Nanobody edits against UDP-N-acetylglucosamine:LPS N-acetylglucosamine transferase

A helical phenylalanine marks this site on the bacterial UDP-N-acetylglucosamine:LPS N-acetylglucosamine transferase, in the company of aliphatic side chains, several lysines and a few acidic residues. All the structures and binding effects described here are computed, and none has been measured.

The target sequence is: MKKDIKICLVGSSGGHLTHLYLLKDFWEEYDRFWVTFDKDDANSVLEYEKKYYCYFPTNRNIKNLFKNTMLAIKVLKKEKPDLIISSGAAVAVPFFYIGKLFGAKTVYLEVFDRIDSPTLTGKLVKPVTDKFLVQWEELEKIYKNSKNIGGIF

The starting nanobody is: QVQLQESGGGTVQPGGSLKLSCSAAPETTLSDYTIGWFRQAPGQEREFVAGINGDLDLTYYADSVKGRFTISRDNAMNAVYLQMNSVKAEDTAVYYCAARSAVLFRKRPQYFDYWGQGTQVTVSS

Backbone model:
Amino acid sequence: MKKDIKICLVGSSGGHLTHLYLLKDFWEEYDRFWVTFDKDDANSVLEYEKKYYCYFPTNRNIKNLFKNTMLAIKVLKKEKPDLIISSGAAVAVPFFYIGKLFGAKTVYLEVFDRIDSPTLTGKLVKPVTDKFLVQWEELEKIYKNSKNIGGIF
Amino acid sequence: QVQLQESGGGTVQPGGSLKLSCSAAPETTLSDYTIGWFRQAPGQEREFVAGINGDLDLTYYADSVKGRFTISRDNAMNAVYLQMNSVKAEDTAVYYCAARSAVLFRKRPQYFDYWGQGTQVTVSS
Repeated sequence: MKKDIKICLVGSSGGHLTHLYLLKDFWEEYDRFWVTFDKDDANSVLEYEKKYYCYFPTNRNIKNLFKNTMLAIKVLKKEKPDLIISSGAAVAVPFFYIGKLFGAKTVYLEVFDRIDSPTLTGKLVKPVTDKFLVQWEELEKIYKNSKNIGGIF
Repeated sequence: QVQLQESGGGTVQPGGSLKLSCSAAPETTLSDYTIGWFRQAPGQEREFVAGINGDLDLTYYADSVKGRFTISRDNAMNAVYLQMNSVKAEDTAVYYCAARSAVLFRKRPQYFDYWGQGTQVTVSS
């Protein structure tokens, strides 16, 4: 019998969202909801998906960090997901920390195609990440010098 | 590296039940892997049957076996099981256990790195 699991997928628009969407085998048969930006690309990709919109920009924006933290409390208390998965960017931070407080398991995908800050978000969520993954198999060639986090496979 | 061993195959009547096991040597902790059951009938490609994530406890089933087969994991025994109920003639195949290093589920055989040798299941009267 299939377990009644709810998945929270958190990703800014663009590449982060696309990476999560390409994991369709993983999430499509489970109850789920998305947290993303209210932008045209996200709305097109997630047209028939349940979604919540978070505040942007997120880089070096303490006001939006606070707003997204309050949003995370509200959404995660309402939805009570069992699993939170994200490829970044900074929006993942409040959702992972609040999610752990509510007992959710957390999975983070380190995406190297965001060279300017991919390790910062990863570093910030690492203490509260149950599974820290080194990208998709098709994209491992892109991260020639990246650390393979094999112990997390 | 990862050595998988299937067991539990055999002959079963239509409508009957059979339980397959997939185990590994003690140095391999199966809960660190995504495990899939695949099957191959003569003259056909390997097809996905059921899968279970590492320690996320998410399970996946092919449409043809939903409601009849159940995949489960026993960490103490370091084993993954496939309980086959209400079996049909079309379930006749060699059943393979496969392991994937990444915790995220994929259903195509090309995403699985390690394979057992297979166990025959024959559904016949």

Numbering is sequential along each chain and follows no antibody scheme. The phenylalanine is target Phe26, which the nanobody meets with its CDR2 and CDR3 loops. Every edit is to the nanobody, and each variant is compared with the parent sequence, meaning the best design up to that point.

1. Serine 101 to asparagine, valine 103 to proline and leucine 104 to methionine come together in CDR3. Ser101 grazes target Phe153, Val103 rests on target Leu133, and Leu104 lies among target Leu23, Phe26 and Leu133. Predicted affinity rises, and the variant becomes the parent sequence. Met104 keeps the leucine's partners and adds target Ile85 and Leu109, while Pro103 stays on Leu133. Asn101 meets target Ile149 and makes a backbone hydrogen bond to target Lys147, though binder Leu56 loses target Val107. Fuller packing and the new bond may both help, but their shares cannot be separated.

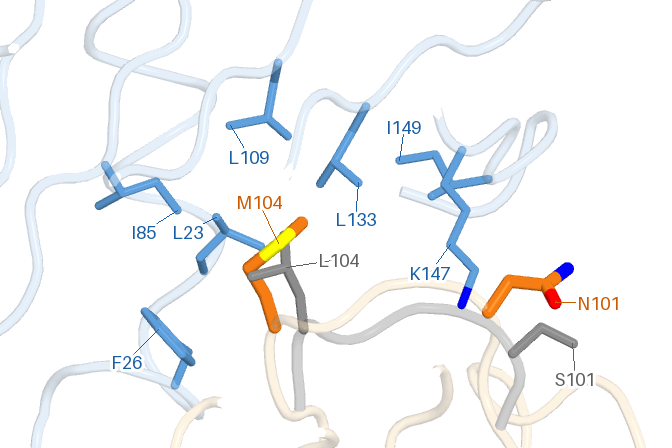
Leucine 104 to methionine and serine 101 to asparagine near target Phe26, Leu133 and Lys147, with old side chains gray, new ones orange and target residues blue. The close-ups each come from a single predicted structure, whose polar contacts are dashed; the text goes by what most predictions agree on, which may be fewer bonds.

2. The edits are methionine 104 to arginine and phenylalanine 105 to glutamine. Met104 occupies the hydrophobic patch, while Phe105 lies against target Asp25 and Phe26 and shares a main-chain hydrogen bond with the latter. The variant is far inferior by the score and has no reliable placement on the target. Burying a charge among nonpolar side chains is a likely cost, and losing the ring may be another.

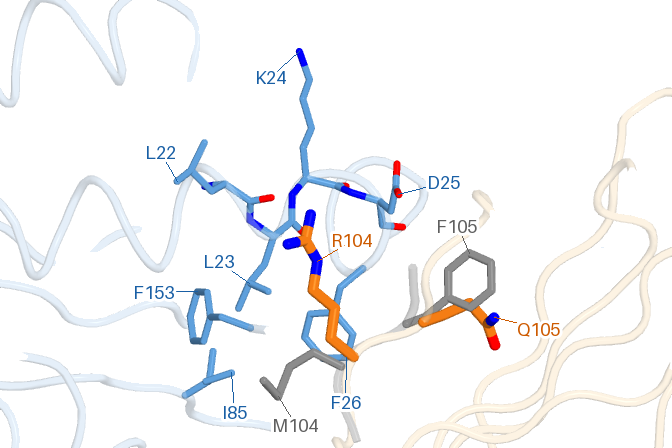
Methionine 104 to arginine and phenylalanine 105 to glutamine, overlaid on the parent pose near target Leu23, Asp25 and Phe26.

3. Tyrosine 60 to histidine changes a CDR2 ring that sits against target Phe26 and Tyr30 and hydrogen-bonds to the Phe26 backbone. Predicted affinity falls sharply. His60 still touches both rings, but the hydrogen bond is gone, as is the one from binder Asn101 to target Lys147. Histidine is probably too short to reach where the hydroxyl does.

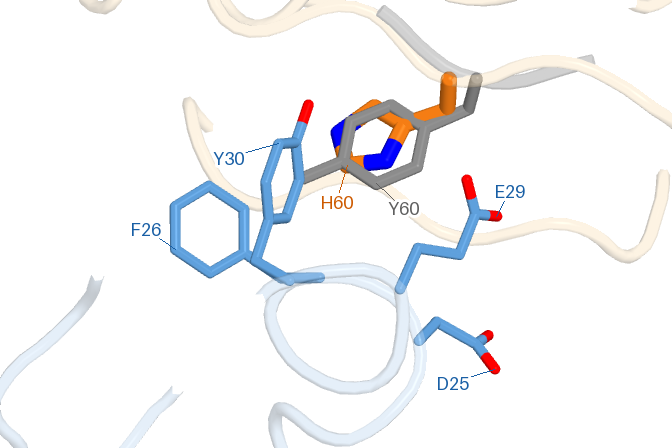
Tyrosine 60 to histidine beside target Phe26 and Tyr30.

4. Phenylalanine 105 to tyrosine adds a hydroxyl to the ring that contacts target Asp25 and Phe26. This is predicted to weaken binding greatly, and no dependable complex emerges. The hydroxyl might be crowded or poorly solvated, but there are no contacts to settle the question.

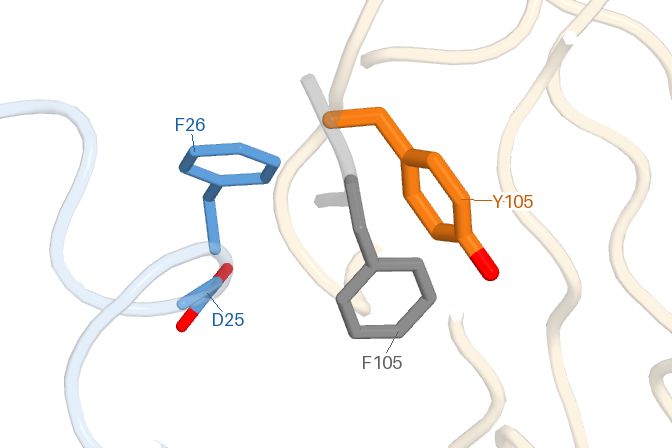
Phenylalanine 105 to tyrosine, overlaid on the parent pose by target Asp25 and Phe26.

5. Tyrosine 60 to phenylalanine keeps the ring that meets target Phe26 and Tyr30 and removes its hydroxyl. Predicted affinity falls steeply, and the nanobody's position becomes uncertain. Together with the histidine result, this suggests that a ring alone is insufficient and that the hydrogen bond to the target backbone matters.

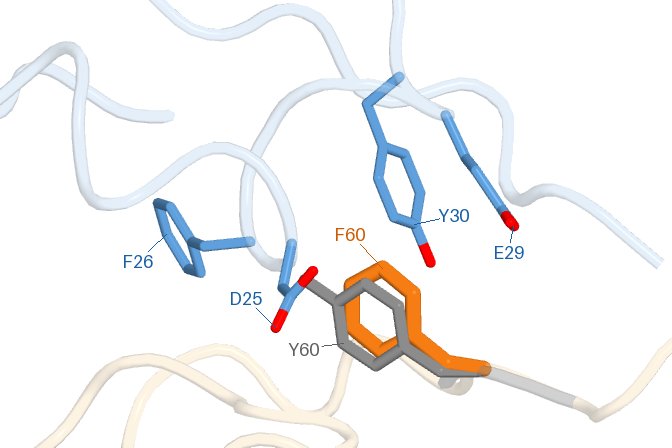
Tyrosine 60 to phenylalanine, overlaid on the parent pose by target Phe26 and Tyr30.

6. This variant combines aspartate 57 to glutamate, proline 103 to leucine and methionine 104 to tyrosine. Asp57 in CDR2 has no lasting partner, Pro103 touches target Leu133, and Met104 sits in the hydrophobic patch. It is much inferior by the score. Glu57 gains a salt bridge to target Lys3, and Leu103 adds target Val107 and Lys131. Tyr104, however, trades target Ile85, Leu109 and Leu133 for Ile149, and binder Arg100 and Asn101 lose their hydrogen bonds. The bulkier pair may keep CDR3 from seating well.

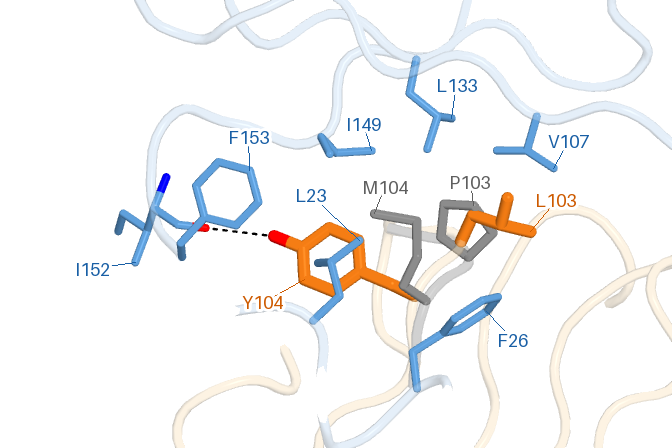
Methionine 104 to tyrosine and proline 103 to leucine near target Phe26, Val107 and Leu133.

7. Methionine 104 to leucine restores the original residue in the patch, and glutamine 110 to serine shortens a CDR3 side chain that brushes target Ile152. Predicted affinity is essentially unchanged, so the parent sequence stays. Leu104 no longer reaches target Ile85 or Leu109, and Ser110 has no regular partner. Binder Arg100 moves its hydrogen bonding from target Phe153 to Ile149 and Gly151, while binder Asn101 and Arg106 lose theirs. Leucine appears adequate here, which cautions against crediting methionine alone for the first gain.

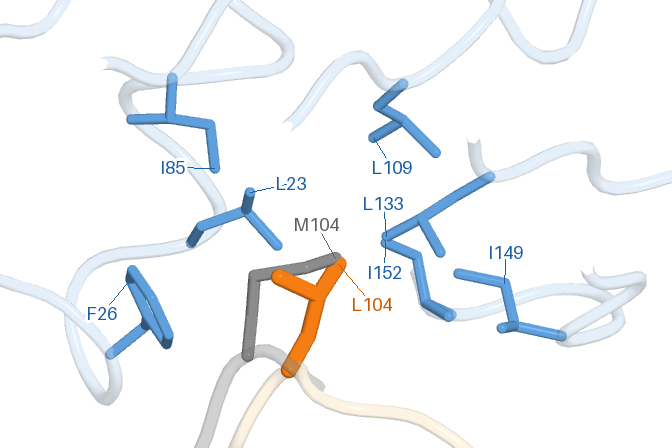
Methionine 104 to leucine among target Leu23, Phe26, Ile85 and Leu133.

8. Asparagine 53 to aspartate in CDR2 accompanies proline 103 to valine and methionine 104 to leucine. Asn53 just reaches target Phe26, while Pro103 and Met104 share target Leu133. The set is predicted to weaken binding severely. The nanobody adopts a different pose, with Asp53 disengaged, Val103 on target Lys131 and Leu104 on target Phe26 and Phe153. Since the starting design accommodates both aliphatic residues, a new charge near Phe26 is a reasonable suspect, though it is not tested alone.

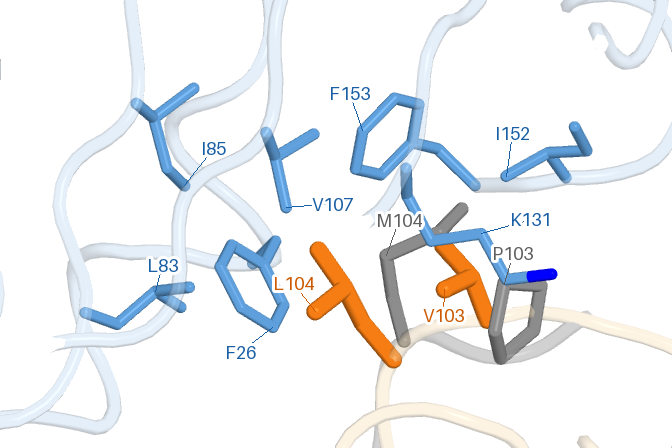
Methionine 104 to leucine and proline 103 to valine near target Phe26, Lys131 and Phe153, with the parent overlaid on the new pose.

9. Arginine 106 to tyrosine and aspartate 113 to tyrosine replace two CDR3 charges. Arg106 hydrogen-bonds to the backbone of target Leu22 and lies along target Leu23 and Asp25, whereas Asp113 only skims target Ile152. The variant is far inferior by the score, with no convincing pose. Losing arginine's long, flexible hydrogen-bond donor could explain this, but either edit may be responsible.

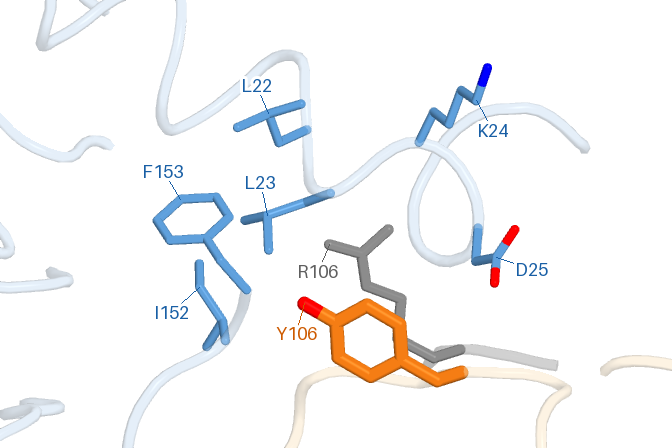
Arginine 106 to tyrosine near target Leu22, Leu23 and Asp25.

10. Arginine 100 to glutamate reverses the charge of a CDR3 residue that hydrogen-bonds to the backbone of target Phe153. Predicted affinity falls a long way, and the complex cannot be placed reliably. Phe153 ends the target chain, and its backbone oxygens probably suit a positive donor much better than a carboxylate.

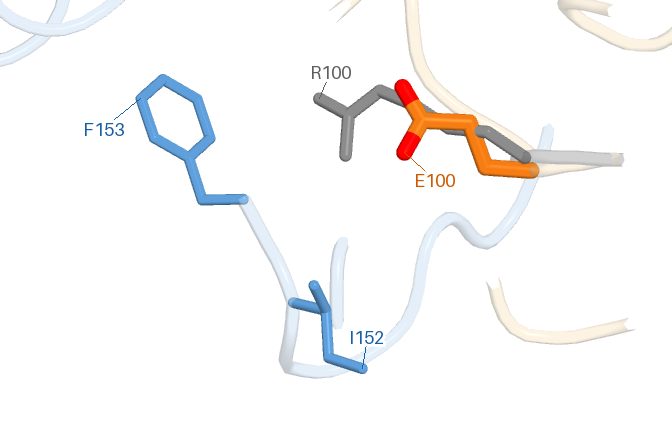
Arginine 100 to glutamate, overlaid on the parent pose by target Ile152 and Phe153.

11. Aspartate 55 to glutamate joins asparagine 101 to serine and proline 103 to valine. Asp55 in CDR2 forms salt bridges with target Lys105 and Lys131, Asn101 engages target Lys147 and Ile149, and Pro103 rests on target Leu133. The combination is predicted to weaken binding. Glu55 keeps only Lys131, Ser101 disengages, and Val103 touches Lys147 as well as Leu133. Binder Arg100 loses its hydrogen bond, while binder Arg106 gains one to target Ile152. The net loss of polar contacts is a plausible cause.

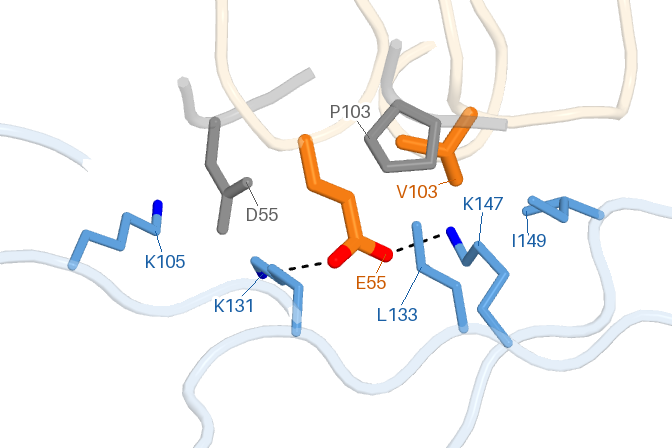
Proline 103 to valine and aspartate 55 to glutamate near target Lys105, Lys131 and Leu133.

12. Leucine 56 to tryptophan enlarges a CDR2 side chain that touches target Phe26 and Lys105. The edit is predicted to strengthen binding and is carried forward. Trp56 keeps Phe26 and exchanges Lys105 for target Leu83, Val107 and Lys131. The broad indole probably covers nonpolar surface between helix and strands that leucine cannot span.

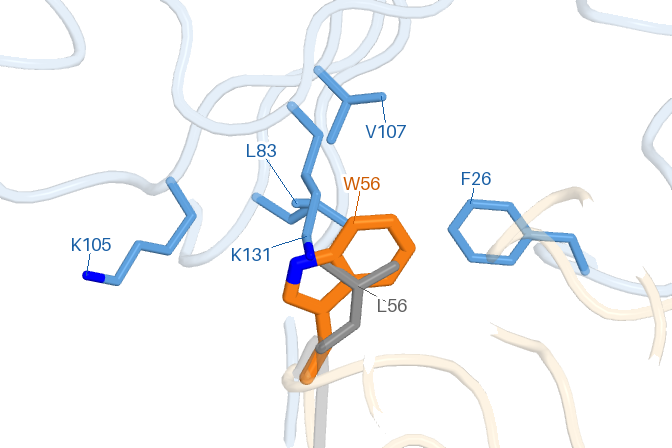
Leucine 56 to tryptophan among target Phe26, Leu83, Val107 and Lys131.

13. Threonine 34 to aspartate in CDR1 is paired with alanine 102 to glycine in CDR3. Thr34 has no persistent target contact, and Ala102 leans on target Ile149. The variant is superior by the score and becomes the parent sequence. Gly102 takes over the backbone hydrogen bond to target Lys147 from binder Asn101. Binder Arg106 gains a bond to target Ile152, while binder Arg100 loses its bond to target Phe153. Glycine's flexibility may let the loops fit more closely. Asp34 stays off the target, so contacts cannot explain any part it plays.

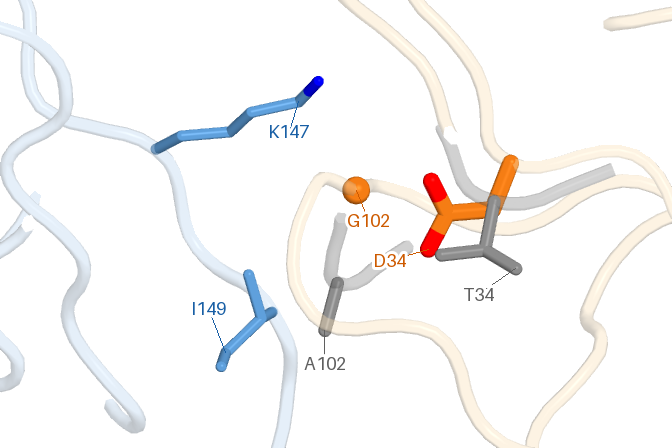
Alanine 102 to glycine and threonine 34 to aspartate, with target Lys147 and Ile149.

14. Asparagine 101 to tyrosine, phenylalanine 105 to asparagine and tyrosine 111 to leucine redistribute the CDR3 aromatics. Asn101 touches target Lys147 and hydrogen-bonds to the backbone of target Asn148. Phe105 now only brushes target Asp25 and Phe26, and Tyr111 grazes target Gly151 through Phe153. Predicted affinity falls heavily, and no trustworthy pose is found. The two replaced rings may support the loop's shape, or Tyr101 may not fit.

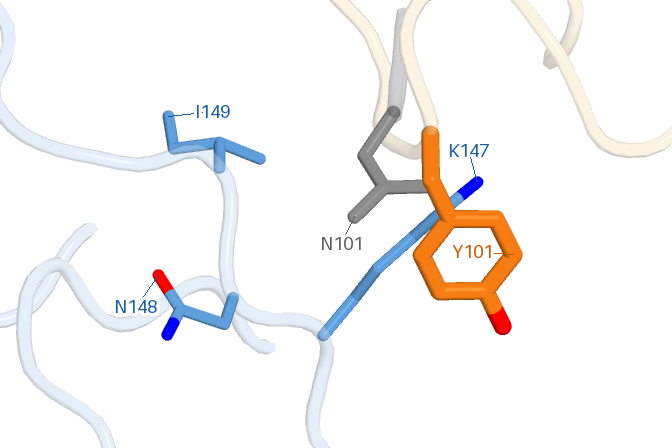
Asparagine 101 to tyrosine, overlaid on the parent pose by target Lys147, Asn148 and Ile149.

15. Proline 103 to alanine and arginine 106 to glycine change residues that respectively rest on target Leu133 and hydrogen-bond to the backbone of target Ile152. The variant is greatly inferior by the score and lacks a credible binding geometry. Both edits may loosen CDR3, and glycine also removes the arginine's hydrogen-bonding side chain.

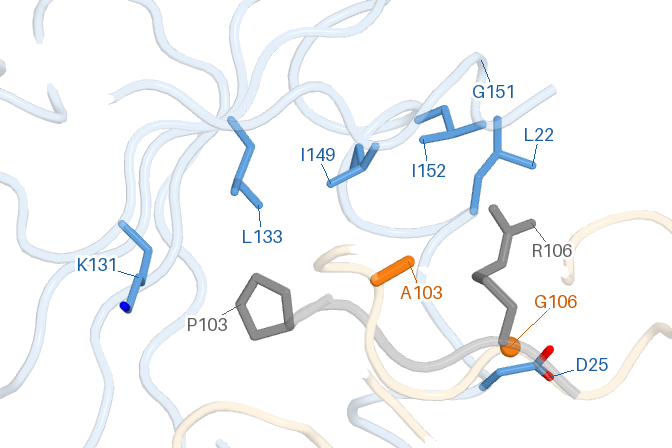
Proline 103 to alanine and arginine 106 to glycine, overlaid on the parent pose near target Leu133 and Ile152.

The best design is variant 13, which accumulates Asp34, Trp56, Asn101, Gly102, Pro103 and Met104. It is far superior to the start by the score, and its interface is predicted with confidence.

Its sequence is: QVQLQESGGGTVQPGGSLKLSCSAAPETTLSDYDIGWFRQAPGQEREFVAGINGDWDLTYYADSVKGRFTISRDNAMNAVYLQMNSVKAEDTAVYYCAARNGPMFRKRPQYFDYWGQGTQVTVSS

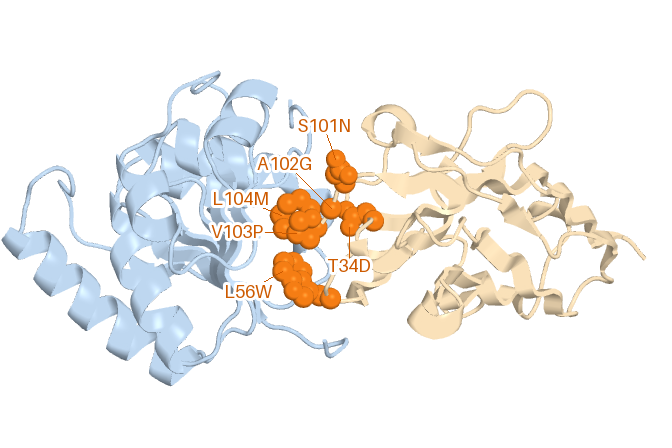
The final complex, with the target pale blue, the nanobody pale orange and side chains that differ from the start as orange spheres.

The predictions favor a binder that surrounds target Phe26 with nonpolar side chains. That means a broad aromatic at binder position 56 and methionine or leucine at 104, alongside the unedited Leu58. Position 60 calls for tyrosine, whose hydroxyl can reach the target backbone, whereas 105 does better with phenylalanine than with tyrosine.

Around that core, they favor hydrogen bonds to the target's C-terminal loop from binder Arg100, Asn101, Gly102 and Arg106, with Pro103 resting on target Leu133. Charges pair as well: binder Asp55 with target Lys131, and the unedited binder Lys107 with target Glu28 and Glu29. The clearest things to avoid in the binder are removing the hydroxyl at 60, adding one at 105 and placing an acid at 100. Combined edits also argue, less directly, against arginine or tyrosine at 104, an acid at 53 and the loss of Arg106.